The target is an Arc family DNA-binding protein from Alphaproteobacteria.

Target sequence: MTDESKREAPISYRPPAHLRAQFRARVEKSGLSVNAYITKAIFDAVPPRQSRRPALAQQDLARLLAETAALRARLDALAPAGGPEAALYEEAVRSLHDIRLLLMQAMGRAP

Starting minibinder sequence: SNDVLSKEEKEELKKLAKKDPIEVIKILIKAKKELKKKIKENESDETIENELEIISFIVKLLIEQ

Structure prediction before any mutation:
């Protein structure tokens, strides 16, 4: 791109409205500036995805895979013979297949 | 703002699934498209898990019909 990318714009964070008071209280209790608090909280903590998180808990993954298979079977049983509803049911079955593939892909990234 | 279905949203989906399961099937298809987009864009694990929670709830409603 350009040499200007060396001077990156600041990264900004706007806490969700329902957490703002808690965020402020935590920063105040810490005695740190907002920037220092955020830096410490991120870099002293275990990263949310890569270190200790079991990817979706093994039982949640298994349950969702079983549920998508059960729904596919039910949609196959209920699908109308033709018309626009049949096309919708077919798209739903393809979507369930895609969900299963995407789950397997996302979970393969998580030790 | 909120990443997970509120109690009110869950009740509305339950009502819709009984009245018009076709519309809930359409919501499932849209939720899959959102999941795929979020994964492609490398969104956080929390964001992806929230989408999966939504999908799981929808799948359960449709099974129960």
């Amino acid at each position: 791109m350009t040499d200007e990318s060396k001077r990156e714009a600041p990264i900004s964070y706007r806490p969700p409205a329902h957490l703002r008071a808690q965020f402020r209280a935590r920063v105040e209790k810490s005695g740190l500036s907002v920037n220092a608090y955020i830096t410490k909280a991120i870099f002293d903590a275990v990263p949310p995805r890569q270190s200790r998180r079991p990817a979706l808990a093994q039982q949640d993954l298994a349950r969702l895979l079983a549920e998508t298979a059960a729904l596919r079977a039910r949609l196959d049983a209920l699908a109308p013979a033709g018309g626009p509803e049949a096309a919708l049911y077919e798209e739903a079955v393809r979507s369930l297949h895609d969900i299963r593939l995407l789950l397997m892909q996302a979970m393969g990234r998580a030790p | 703002s909120n990443d997970v279905l509120s109690k009110e949203e869950k009740e509305e989906l339950k009502k819709l699934a009984k009245k018009d399961p076709i519309e809930v099937i359409k919501i499932l298809i849209k939720a899959k498209k959102e999941l795929k987009k979020k994964i492609k864009e490398n969104e956080s694990d929390e964001t992806i898990e929230n989408e999966l929670e939504i999908i799981s709830f929808i799948v359960k409603l449709l099974i129960e019909q």

Every complex here is a computer model, and every binding outcome is a prediction drawn from those models, not a measurement.

## Round 1: positions 52 and 62

We begin in the binder's third helix, with L to M at position 52 and L to Y at position 62. L52 rests against target L56 and L103, and L62 against target L71.

Predicted binding is far weaker. The model cannot place this binder reliably, so we have no new contacts to interpret. The starting design remains our incumbent, the best so far.

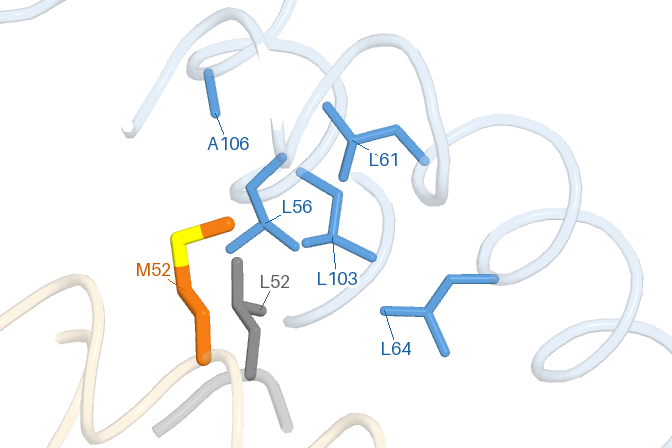
L to M at binder position 52 near target L56 and L103, with the old side chain gray, the new one orange and target residues blue. These views use one predicted model apiece and draw its polar contacts as dashes; a bond that most other predictions lack is treated as absent in the text.

## Round 2: positions 25 and 45

Next come I to S at position 25 and D to Y at position 45. I25, in the binder's second helix, meets target L88 and Y89, while D45 only grazes target R109.

This pair ranks far lower, again without a trustworthy pose. Losing a hydrophobic side chain at 25 or an acid near the arginine could each be costly.

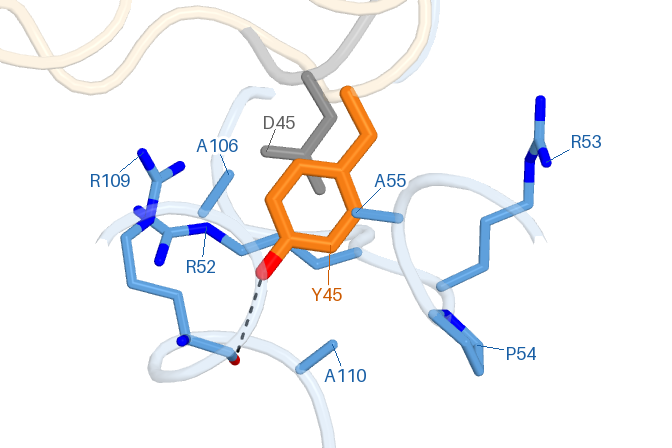
D to Y at binder position 45, near target R53, A55 and R109.

## Round 3: positions 39 and 63

Now take I to Y at position 39 and I to L at position 63. I39 touches target L102. I63 lies against target E67 and L71, with a backbone hydrogen bond to R74.

The design ranks higher, and both replacements carry forward. Y39 adds target Q105 and a hydrogen bond to the backbone of L102. L63 keeps the old contacts and also reaches target A70. Either could account for the gain.

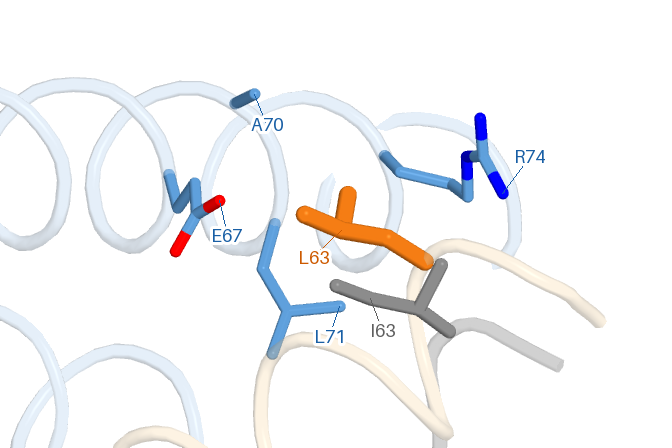
I to L at binder position 63, beside target E67, A70, L71 and R74.

## Round 4: positions 56 and 63

The replacements are S to K at position 56 and L to Y at position 63. S56 sits against target L64, and L63 spans target E67, A70 and L71.

Predicted binding becomes much weaker. K56 still meets L64, but Y63 loses E67 and L71, keeping A70 and the bond to R74. The ring may fit poorly, or the lysine's charge may be unwelcome beside a leucine.

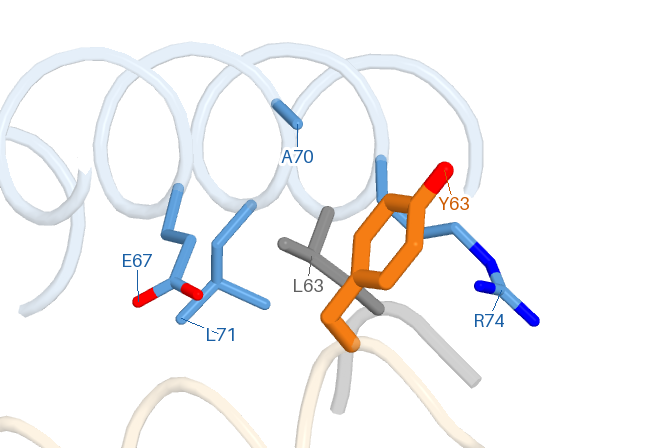
L to Y at binder position 63, with target E67, A70, L71 and R74.

## Round 5: positions 35 and 39

Here we have L to I at position 35 and Y to F at position 39. Both old residues touch target L102, and Y39 also bonds to its backbone and contacts Q105.

The ranking is essentially unchanged, so the incumbent stays. I35 only brushes L102, and binder K36 loses it. F39 lies against target L102 and R109 without the hydrogen bond, suggesting that the ring may matter more than the hydroxyl.

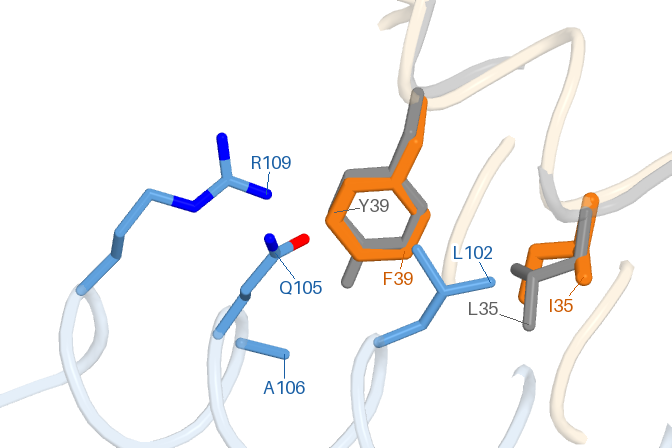
Y to F at binder position 39 and L to I at 35, near target L102, Q105 and R109, with the old binder overlaid on the new pose.

## Round 6: positions 46 and 63

Consider E to I at position 46 and L to V at position 63. E46 has only fleeting contact with target R49, while L63 covers target E67, A70 and L71.

The result ranks lower. I46 finds target V46, but V63 gives up E67 and A70, and binder K60 also loses E67. Valine is plausibly too short to cover this patch.

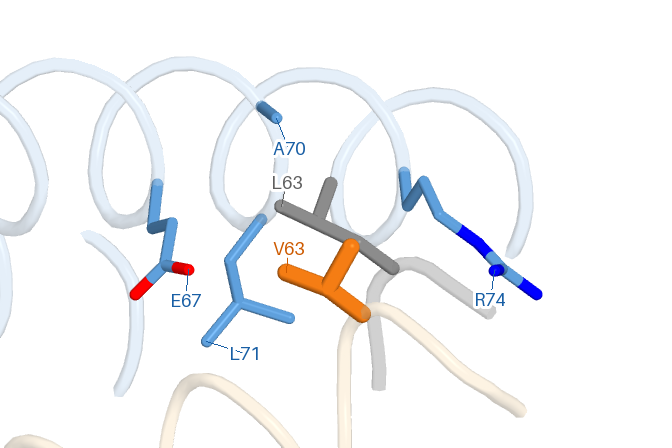
L to V at binder position 63, facing target E67, A70, L71 and R74.

## Round 7: positions 22 and 49

This round brings I to L at position 22 and E to D at position 49. In the incumbent, I22 contacts target L88 and Y89, and E49 contacts target L56.

Predicted binding is stronger, making this the new incumbent, with both replacements kept. L22 also touches target E85. D49 retains L56 and forms a salt bridge with target R109, against which binder D45 now settles. The shorter acid may position its charge better, though L22 could share the credit.

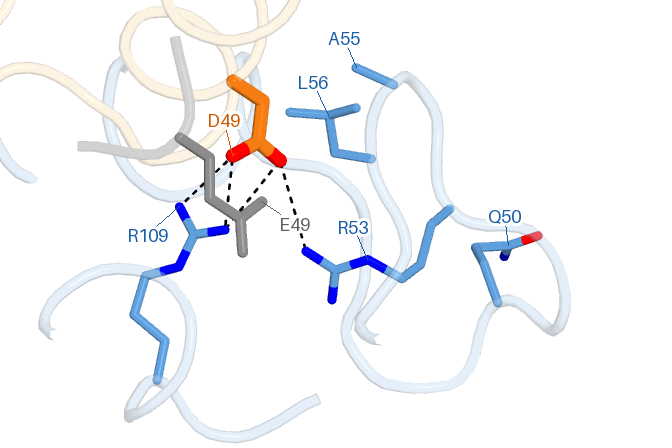
E to D at binder position 49, near target L56 and R109.

## Round 8: positions 41 and 64

We turn to E to V at position 41 and E to D at position 64. E41, in a binder loop, has no lasting target contact, and E64 just skims target R74.

The design ranks about level with the incumbent, which stays. The new residues are similarly uninvolved. Binder Q65 loses its backbone hydrogen bond to R74, apparently at little cost.

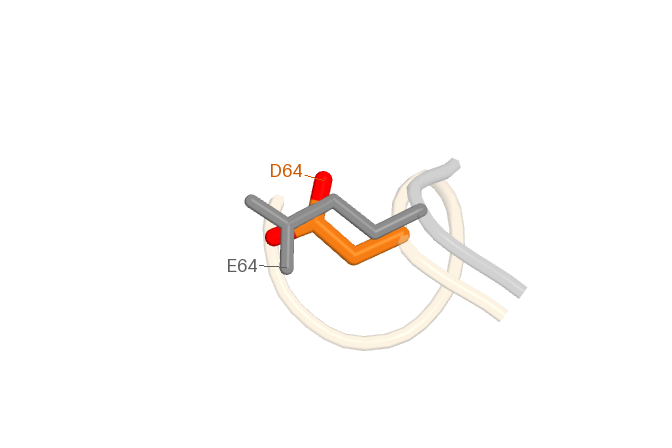
E to D at binder position 64, with no target residue near enough to draw.

## Round 9: positions 52 and 62

L to M at position 52 and L to Y at position 62 return, now on the current incumbent. The leucines still meet target L56 and L103, and target L71, respectively.

The pair ranks far lower here too. M52 keeps its partners, and Y62 adds target L75 and a backbone hydrogen bond to R74. Contacts elsewhere rearrange: binder Y39 trades target Q105 for R49, and binder D45 loses its salt bridge to R109. Local gains may come at the expense of the overall fit.

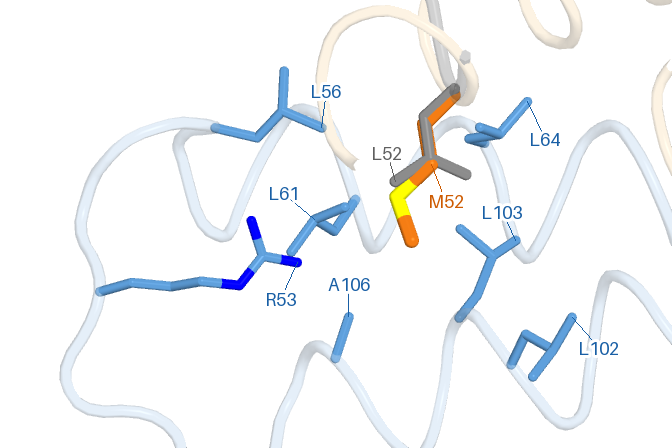
L to M at binder position 52, near target L56 and L103, with the old binder superimposed on the new pose.

## Round 10: positions 26 and 49

Next are K to Y at position 26 and D to G at position 49. K26 leans on target L88. D49 touches target L56 and pairs with R109.

Predicted binding weakens. Y26 still reaches L88, but G49 holds nothing steadily, and binder D45 packs less closely with R109. Glycine removes the charge and tends to destabilize helices, both plausible costs.

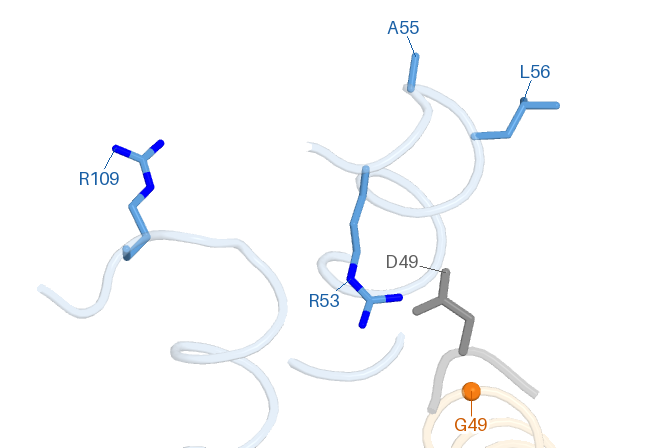
D to G at binder position 49, with target L56 and R109.

## Round 11: positions 62 and 63

Now we make L to I at position 62 and L to I at position 63. Both leucines contact target L71, and L63 also meets E67 and A70.

The incumbent ranks higher than this variant. Both isoleucines keep L71, and binder L52 gains target L64, but I63 misses A70. Isoleucine branches closer to the backbone, which may suit this surface less well.

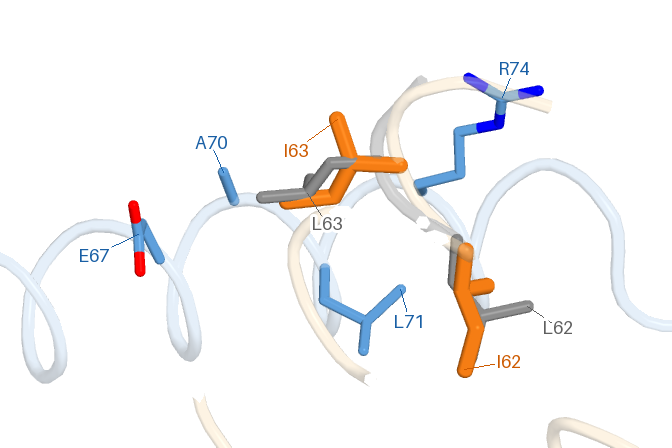
L to I at binder positions 62 and 63, beside target A70 and L71.

## Round 12: positions 26 and 49

The pair here is K to L at position 26, where the lysine touches target L88, and D to Y at position 49, where the aspartate engages target L56 and R109.

This design ranks lower. L26 preserves the L88 contact, whereas Y49 leaves both partners for target A55, and binder D45 again loosens against R109. A ring seems a poor substitute for the charge pair.

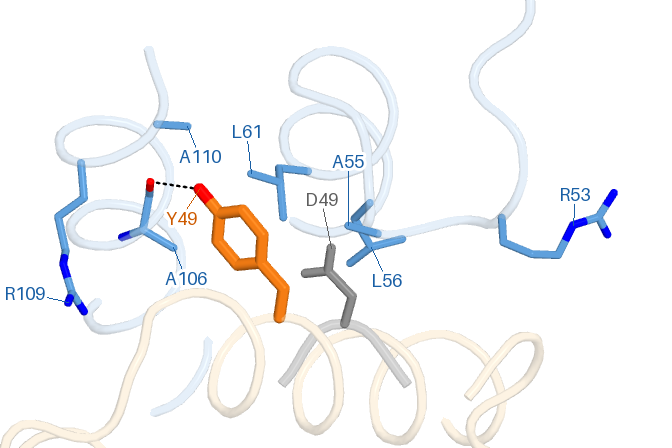
D to Y at binder position 49, near target A55, L56 and R109.

## Round 13: positions 28 and 38

Take L to I at position 28 and K to E at position 38. L28 nestles against target L96, while K38 has no regular partner on the target.

Predicted binding is weaker. I28 switches to target I99, and E38 remains uninvolved. Binder I25 gains target Y89, but binder D49 loses target L56. Altered packing may be responsible, though the charge reversal could act indirectly.

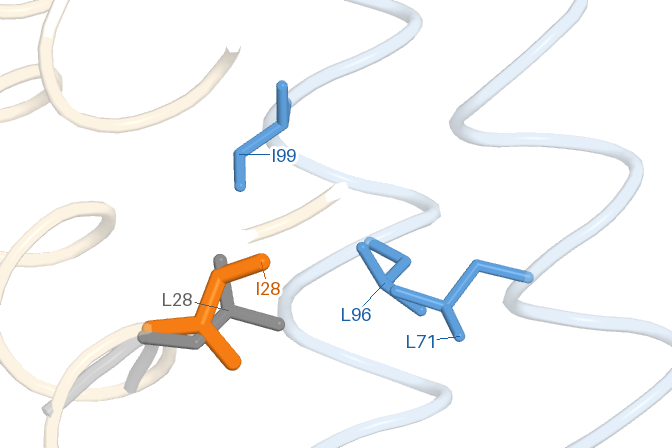
L to I at binder position 28, with target L96 and I99.

## Round 14: positions 50 and 59

We move to N to I at position 50 and V to M at position 59. N50 makes no consistent target contact, while V59 sits among target L64, E67 and L71.

The variant ranks lower. I50 finds no partner, and M59 keeps L71 but exchanges the others for target T68. Farther off, binder K36 loses target L102, and binder D45 loses R109. The longer methionine may disturb how the helix sits.

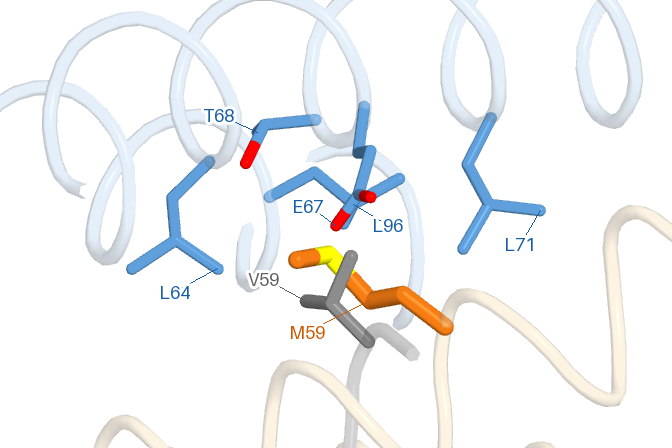
V to M at binder position 59, among target L64, E67, T68 and L71.

## Round 15: positions 49 and 60

Here are D to N at position 49 and K to R at position 60. D49 contacts target L56 and R109, and K60 lies along target E67.

The prediction is for weaker binding. R60 gains a salt bridge to E67, and N49 keeps L56, but the bridges to R109 from both binder positions 45 and 49 disappear. Asparagine is aspartate's size, so this points toward charge, although the arginine's effect is not separated out.

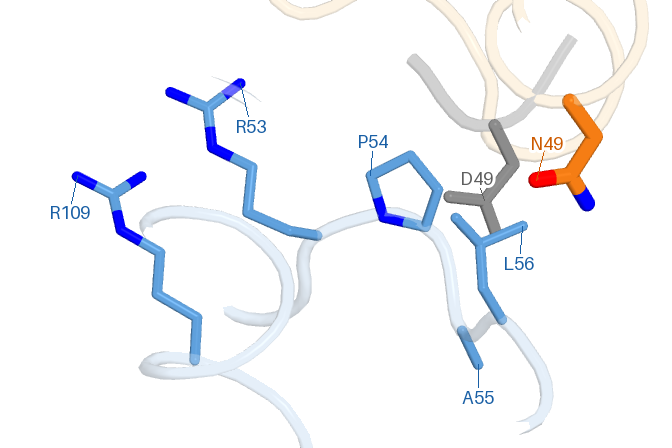
D to N at binder position 49, beside target L56 and R109.

## Round 16: positions 32 and 63

Consider K to M at position 32 and L to A at position 63. K32 runs along target S95, D98 and I99, forming a salt bridge with D98. L63 covers target E67, A70 and L71.

Predicted binding is far weaker. The binder shifts position, M32 trades D98 for target L96, and A63 keeps only the backbone hydrogen bond to R74. Binder L35 and Y39 also lose interactions with target L102. Removing a charge pair and a hydrophobic contact together probably loosens the fit.

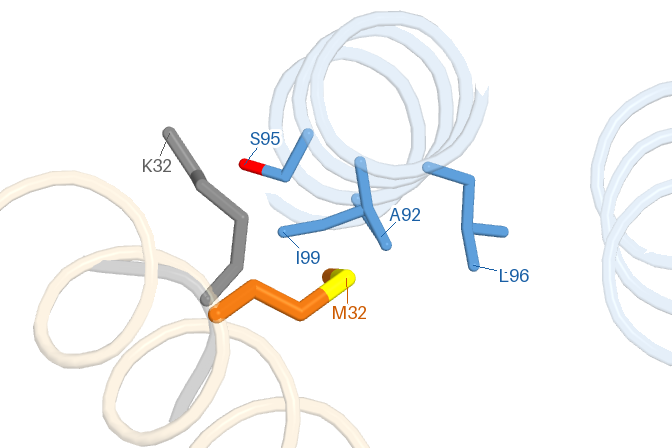
K to M at binder position 32, near target S95, L96 and I99, with the old binder laid over the new pose.

## What this target wants

The best design comes from round 7 and carries L22, Y39, D49 and L63. It ranks far higher than the start, with a confidently modeled interface.

Final sequence: SNDVLSKEEKEELKKLAKKDPLEVIKILIKAKKELKKKYKENESDETIDNELEIISFIVKLLLEQ

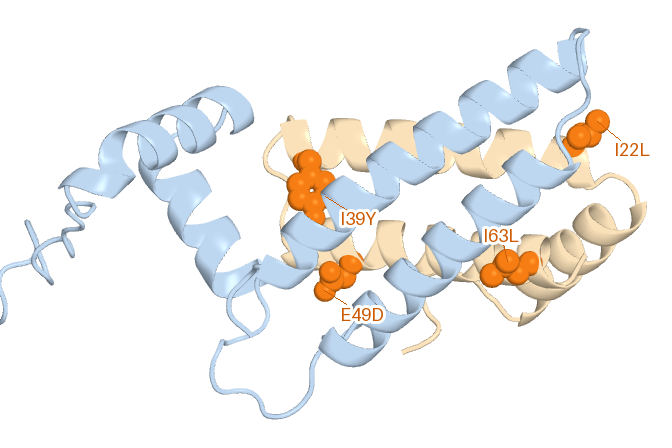
The final complex, with the target pale blue, the binder pale orange and side chains changed from the start as orange spheres.

Replacements always come in pairs here, so single-position preferences are inferences. The predictions favor two binder helices presenting aliphatic side chains to the target's leucine-rich surface. Binder L22, I25, L28 and I29 cover the stretch from target L88 to L96. Binder L52 and I55 meet target L103 and I99, while V59, L62 and L63 gather around target L71. Leucine looks best at 63, and an aromatic ring at 39 appears to suit target L102.

Around that core, the predictions favor complementary charges: binder K32 and K36 for target D98, K33 for target E91, and D45 and D49 for target R109.

They disfavor designs that remove the charge at binder positions 32, 45 or 49, shrink 25 or 63, or put methionine at 52 or 59 or tyrosine at 62 or 63. Above all, they discourage gaining a local contact while disrupting the rest of the interface.